Designing an antibody Fv against Bdellovibrio MoaE

The starting design is an antibody Fv aimed at MoaE, a molybdenum cofactor biosynthesis protein from Bdellovibrio.

Target sequence: MGFIHCEITHEVLSPAKSWDLLQNNTQGAIIWFLGNVRDHNEGQKVTAITYEGISVLGENTLKKICEECHDKWGPDLDFVVVHRVGTLLVGETSIIIGVASPHRVAAYESSRYIIEQIKLRLPIWKKEHYASGKEAWLRGNSLNG

Starting design: VH: EVQLVQSGAEVKKPGASVKVSCKASGYTFTDLGIYWVRQAPGQGLEWIGEIDPETGETNFNEKFKSRATLTVDTSTSTAYLELSSLRSEDTAVYYCARIPFFDYWGQGTLVTVSS VL: DIQMTQSPSSLSASVGDRVTITCKASQNVDLFLAWFQQKPGKAPKGLIRSADTLESGVPSRFSGSGSGTDFTLTISSLQPEDFATYYCQQLNNLPLTFGQGTKVEIK

In silico complex, binder last:
Amino acid sequence: MGFIHCEITHEVLSPAKSWDLLQNNTQGAIIWFLGNVRDHNEGQKVTAITYEGISVLGENTLKKICEECHDKWGPDLDFVVVHRVGTLLVGETSIIIGVASPHRVAAYESSRYIIEQIKLRLPIWKKEHYASGKEAWLRGNSLNG
Amino acid sequence: EVQLVQSGAEVKKPGASVKVSCKASGYTFTDLGIYWVRQAPGQGLEWIGEIDPETGETNFNEKFKSRATLTVDTSTSTAYLELSSLRSEDTAVYYCARIPFFDYWGQGTLVTVSS
Amino acid sequence: DIQMTQSPSSLSASVGDRVTITCKASQNVDLFLAWFQQKPGKAPKGLIRSADTLESGVPSRFSGSGSGTDFTLTISSLQPEDFATYYCQQLNNLPLTFGQGTKVEIK
């Protein structure tokens, strides 16, 4: 069975650190997705986003999603999925998803599946901080929106 | 006003099942998770499990996993805890709360298991 | 399971006193710790999440600190309404385990 690293963390995310976790000489294709905080949402200027959640509940959801990929596309897939919580400024990375596979088709299919299932299932909530001072808690992880 | 209102007290015999309801109002039910704990008389708190009303996904304390079922009915904004094969040590007040902020709790449901 | 040990088990203090309650985890739980207040006959109430973040509507006399295995709840100036039992809970590993509680009594 391939490597699975799923993490919900307050730490600043590092693409380089995630890259190092996913190194495996038996893998031929690697797909990366990075989600960053944008400076606007629905036509309004955003200054920051705060993400909250119960870390182990989120980590278990991420692990289940990765395990489903092993069932669908084979056991030799390696995954890194990390979502940051806390207050993130514009331009900071909120989520990193890495998929390594012996073959590129399984890498693409798994990456797509993980992204879509996170949108539906990951129990993260966000508070968008607008330049207007408007704020409200909403259901939504980095990929909702 | 946000409220979580639980079903009334129950008296059960060993081996029976109980189903406790937790009806939410004052917010969009599927926006926040529902978490269940219990408290035996004079004792501390023990986590049972949680459910995401949006997806129906659950997480359980392994201690209860074989006997506990968590469900939701989104049309009535109600969460349910069912606990089967009751024993006398299951006598407790059962609480629901919404997560991740723990800001609103049900009033508690006393379940008494006695022979 | 991660064991959460609170100290003290109970205490008595006067209005205006600074009260400190500690919570020790048997394993590293990072910042994933919450504090709850429970008054007799009532449901628990969330006070602090993520070790140091006050929940909405919680008075500023409450504060939390710590990371890893050692955590502290502080009430800077005890008020009559703070008579309660306080629990910590770790949220890093399943099952989500509570401390045994600390009963705070007002003299």

Numbering runs sequentially along each chain, with no antibody numbering scheme. The structures and the effects on binding are all computational predictions, and nothing here is measured.

The Fv sits across a mixed hydrophobic and charged surface. In CDR-H3, heavy-chain I99 and P100 rest on target I54, as does light-chain L91. Heavy-chain P100 and L32 lie against target W125, while heavy-chain F101 meets target E52 and W137. Light-chain F32 covers target I8, H10 and S55. Salt bridges join heavy-chain D52 to target R139, heavy-chain E57 to target R121, and light-chain R49 to target E52.

Each step mutates the best design so far, called the template, and is compared with it.

1. With heavy-chain G33Y, light-chain R49H and light-chain S50Q together, predicted binding is essentially unchanged. Heavy-chain G33 only grazes target W125, whereas the tyrosine reaches target L57, P123 and W125. Light-chain H49 replaces the salt bridge to target E52 with a hydrogen bond. Light-chain Q50 hydrogen bonds to target H10 and the backbone of G53, both beyond the serine's faint contacts with H10 and E52, and light-chain N92 gains a backbone hydrogen bond to target S55. The new contacts may be offset by the lost charge pair, but the effects cannot be separated. The starting design stays the template.

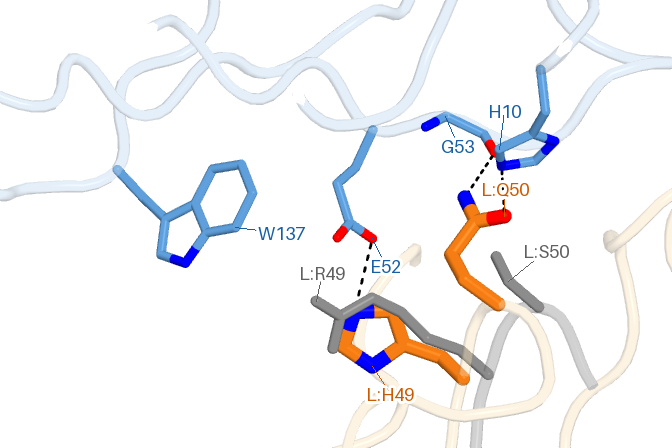
Light-chain S50Q and R49H beside target H10, E52, G53 and W137, with old side chains in gray, new ones in orange and target residues in blue. These views use one predicted model apiece and draw its polar contacts as dashes; the text counts only contacts that most of the models share.

2. The light-chain F32I variant is expected to be a weaker binder. The phenylalanine in CDR-L1 spans target I8, H10 and S55, and with isoleucine the complex has no reliable predicted arrangement. Both residues are hydrophobic, so the likely issue is shape: a short, branched side chain cannot cover this patch the way a flat ring does. The mutation is dropped.

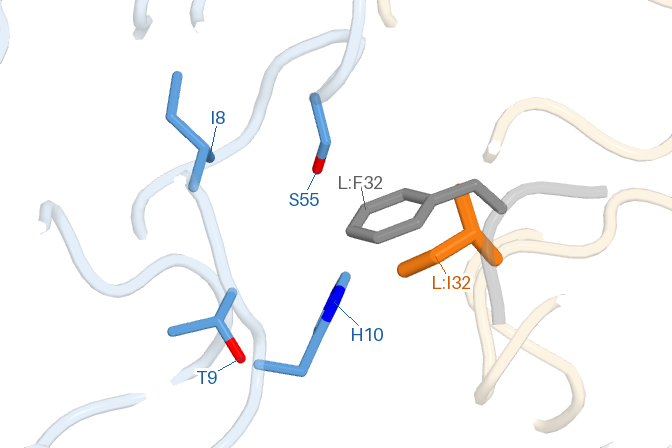
Light-chain F32I near target I8, T9, H10 and S55.

3. Combining heavy-chain F101L, light-chain F32I and light-chain R49D makes predicted binding much weaker. The binding geometry becomes uncertain, so only the original contacts can guide us. The mutations remove the heavy-chain ring lying on target E52 and W137, remove the light-chain ring tested in step 2, and put a negative charge where arginine pairs with target E52. The drop is larger than for F32I alone, which suggests that at least one of the other mutations also hurts. None of them is kept.

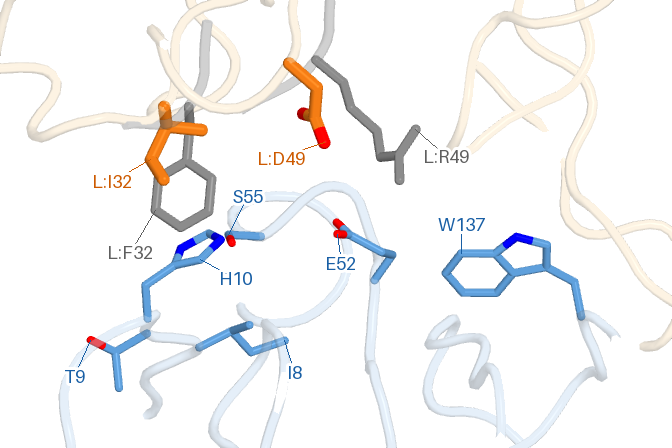
Light-chain F32I and R49D with target I8, T9, H10, E52, S55 and W137.

4. Heavy-chain T55I leaves predicted binding about the same. The threonine in CDR-H2 sits against target R121, while the isoleucine only brushes L120 and R121. Extra hydrophobic bulk apparently finds little to bury beside this charged residue, and the template keeps its threonine.

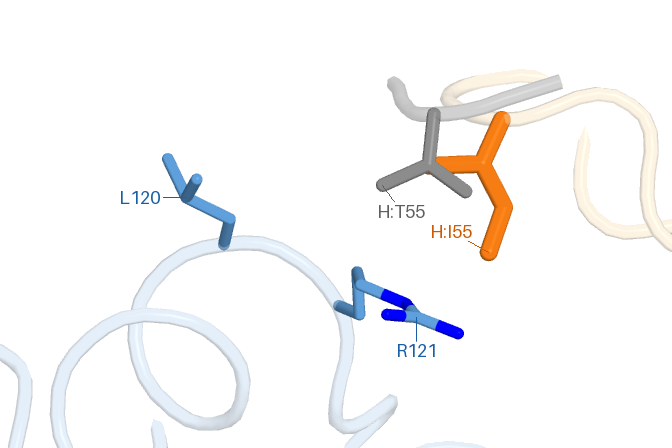
Heavy-chain T55I next to target L120 and R121.

5. For heavy-chain I99G, predicted binding is sharply reduced. The isoleucine makes a hydrophobic contact with target I54, and the glycine variant cannot be placed on the target with confidence. Removing the side chain probably leaves a gap over I54, and glycine may also make CDR-H3 more flexible. The template is retained.

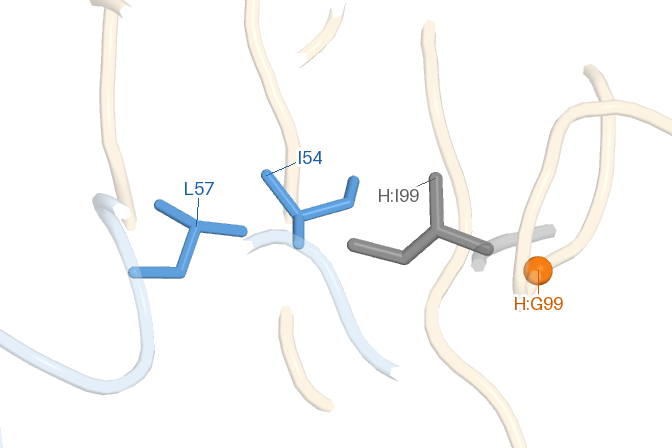
Heavy-chain I99G with target I54 and L57.

6. Heavy-chain P100A is expected to give a far weaker binder. Proline touches both target I54 and W125, while alanine yields no dependable model of the complex. The proline ring offers a compact nonpolar surface and also restricts the backbone. Alanine gives up some of that surface along with the restraint, and either loss could matter. The mutation is discarded.

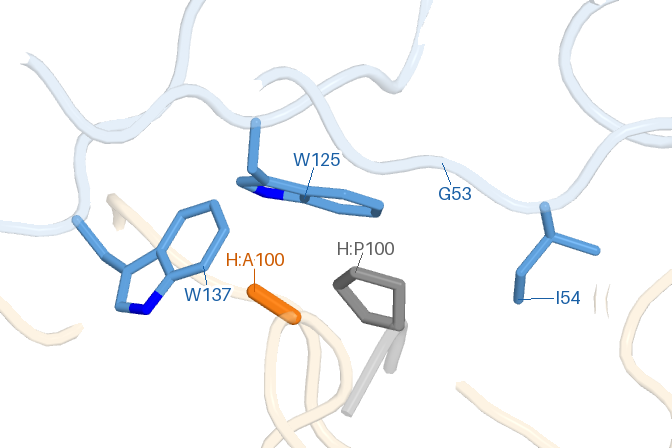
Heavy-chain P100A among target G53, I54, W125 and W137.

7. Predicted binding is much weaker with heavy-chain P100D. Again there is no well-defined complex from which to read new contacts. A carboxylate would be costly to bury against target I54 and W125, but uncharged alanine also does badly, so loss of the proline itself is the simpler inference. The template stays as it is.

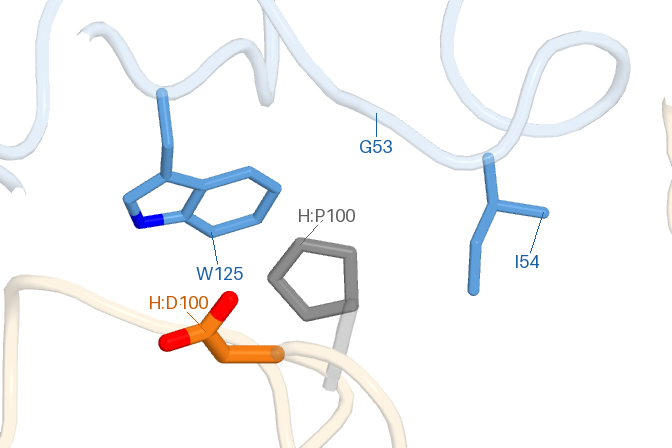
Heavy-chain P100D laid onto the earlier design's pose, with target G53, I54 and W125.

8. After light-chain N93S, predicted binding is practically unchanged. Asparagine and serine both make only glancing contact with target V56, so this CDR-L3 side chain seems to contribute little. Heavy-chain P100 also loses its contact with target I54 in this model, and the contacts do not explain why that has no apparent cost. The serine is not adopted.

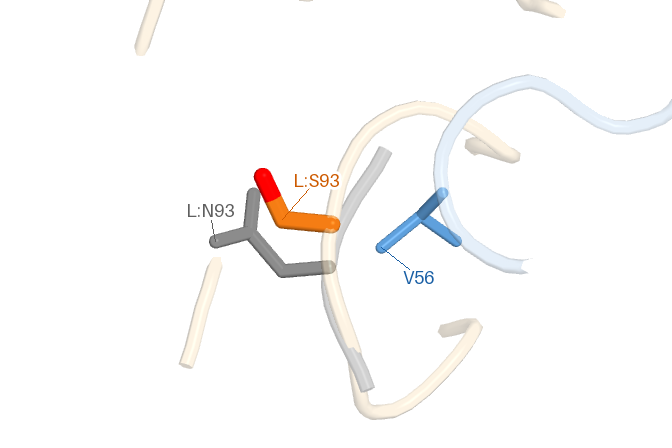
Light-chain N93S beside target V56.

9. Heavy-chain P100R is expected to be a weaker binder. Proline's contacts with target I54 and W125 give way to an uncertain placement. The penalty is smaller than with alanine or aspartate, for reasons the contacts cannot show. Small, acidic and long basic replacements all fall short, which points to a need for proline's particular shape or rigidity. The template keeps P100.

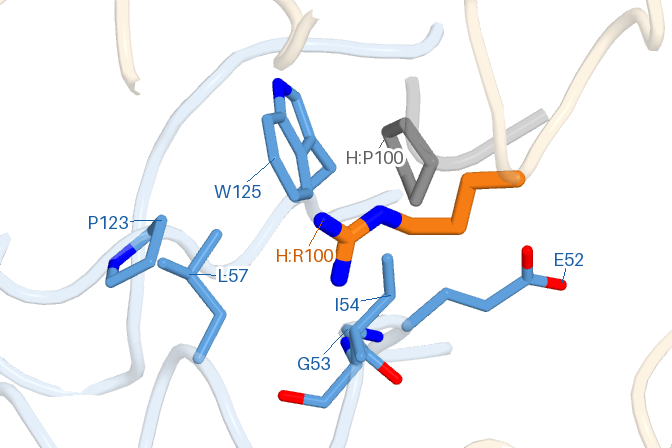
Heavy-chain P100R with target E52, G53, I54, L57, P123 and W125.

10. With heavy-chain F102V, predicted binding stays about level. The phenylalanine only skims target I54, and the valine has no consistent contact with the target. Little contact is there to lose, which may be why this CDR-H3 position accepts a smaller side chain. The mutation is not carried forward.

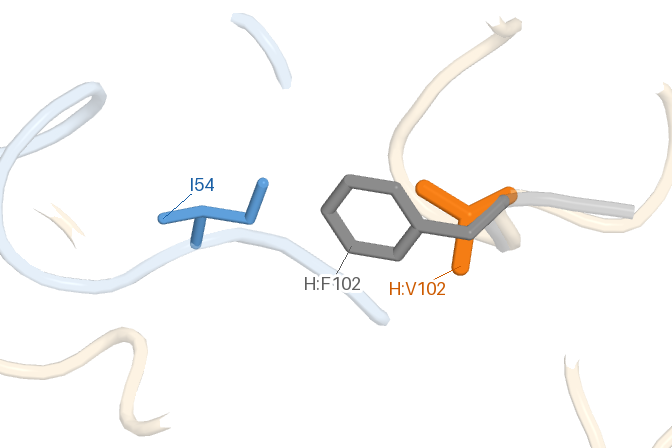
Heavy-chain F102V near target I54.

11. Heavy-chain L32F gives stronger predicted binding. This CDR-H1 position lies against target W125 both before and after, so the difference presumably comes from the quality of the fit. A phenyl ring can present a broader, flatter face to the tryptophan than leucine can. This variant becomes the template.

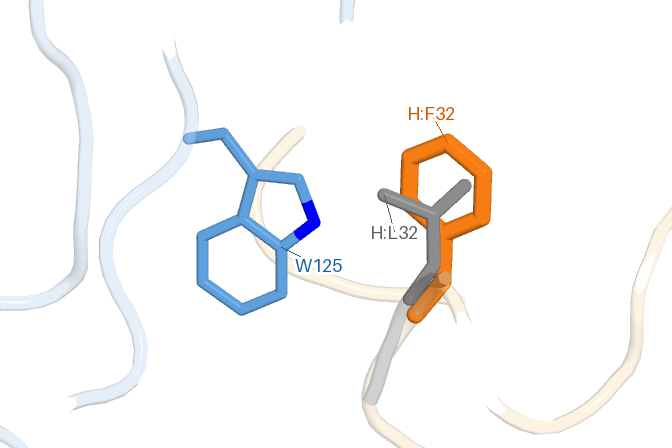
Heavy-chain L32F against target W125.

12. On making light-chain F32W, predicted binding is improved. In the current template, the phenylalanine contacts target I8, T9, H10, S55 and V85. Tryptophan gives up T9, keeps the others and extends to G53 and I54. Nearby, light-chain R49 now presses against target E52, light-chain S50 switches its hydrogen bond from target E52 to H10, and light-chain L91 loses a backbone hydrogen bond to target S55. Taken with the isoleucine result in step 2, this suggests that the patch rewards a wide aromatic surface. The tryptophan joins heavy-chain F32 in the new template.

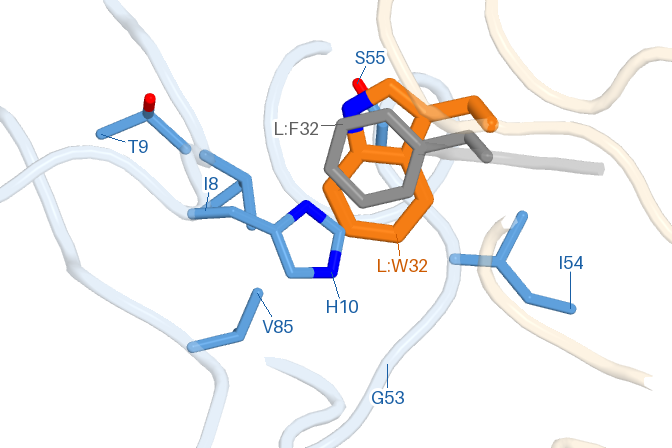
Light-chain F32W with target I8, T9, H10, G53, I54, S55 and V85.

13. Heavy-chain T30S leaves predicted binding much as it is. The threonine makes marginal contact with target R139, and the serine variant forms a backbone hydrogen bond to it. An exposed hydrogen bond competes with water, which could explain why it brings no clear benefit. The template is unchanged.

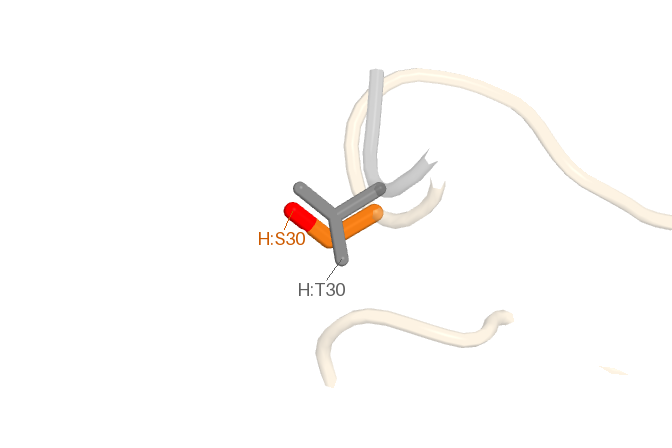
Heavy-chain T30S, with no target residue close enough to be drawn.

14. The variant carrying heavy-chain T30E, E54Q and I99L is expected to be a stronger binder. Heavy-chain E30, like the threonine, hardly reaches target R139. Heavy-chain Q54 lies against R139 as the glutamate does, and heavy-chain D31 gains a contact with the same arginine. Heavy-chain L99 keeps the hydrophobic contact with target I54 that glycine cannot supply in step 5. The gain might come from a better leucine fit or from the rearranged charges around R139, but no single mutation can be credited. All three enter the template.

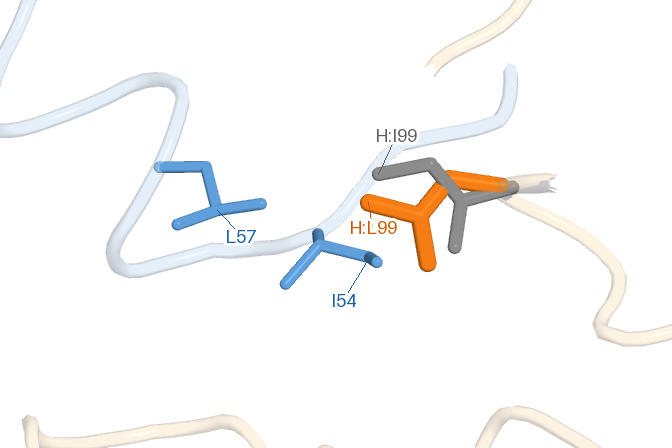
Heavy-chain I99L with target I54 and L57.

The best design overall is the one from step 14, carrying heavy-chain T30E, L32F, E54Q and I99L plus light-chain F32W. Its predicted binding is much stronger than that of the starting design, and its interface is modelled with confidence.

Final design: VH: EVQLVQSGAEVKKPGASVKVSCKASGYTFEDFGIYWVRQAPGQGLEWIGEIDPQTGETNFNEKFKSRATLTVDTSTSTAYLELSSLRSEDTAVYYCARLPFFDYWGQGTLVTVSS VL: DIQMTQSPSSLSASVGDRVTITCKASQNVDLWLAWFQQKPGKAPKGLIRSADTLESGVPSRFSGSGSGTDFTLTISSLQPEDFATYYCQQLNNLPLTFGQGTKVEIK

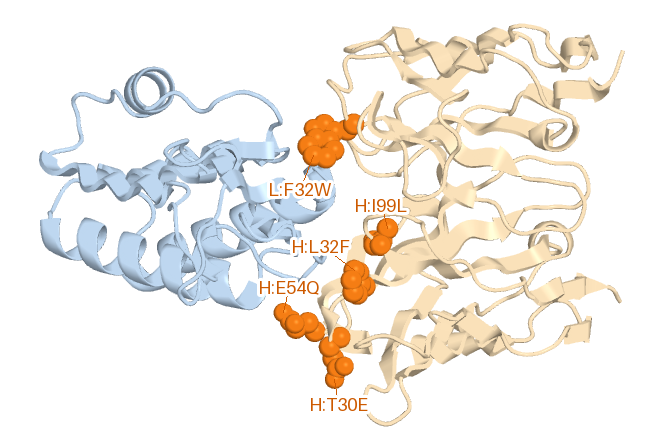
The whole final complex, with the target in pale blue, the binder in pale orange and the side chains that differ from the start as orange spheres.

For this target, the predictions favor close hydrophobic coverage of I54 and W125. That means an aliphatic side chain such as leucine or isoleucine at heavy-chain 99, proline at heavy-chain 100 and phenylalanine at heavy-chain 32. At light-chain 32 they favor a large aromatic, with tryptophan the best of those tried, stretching from target I8 and H10 to I54 and S55.

Around that core, the best model keeps heavy-chain F101 on target E52 and W137, acidic heavy-chain D52 and E57 facing target R139 and R121, and basic light-chain R49 facing target E52. None of these is tested alone, so their individual importance is less certain. The single swaps tried at heavy-chain 30, 55 and 102 and light-chain 93 make little predicted difference.

The predictions argue against replacing heavy-chain P100, stripping the side chain from heavy-chain 99 or trading the ring at light-chain 32 for a branched aliphatic. More tentatively, they also disfavor an acid at light-chain 49, opposite target E52.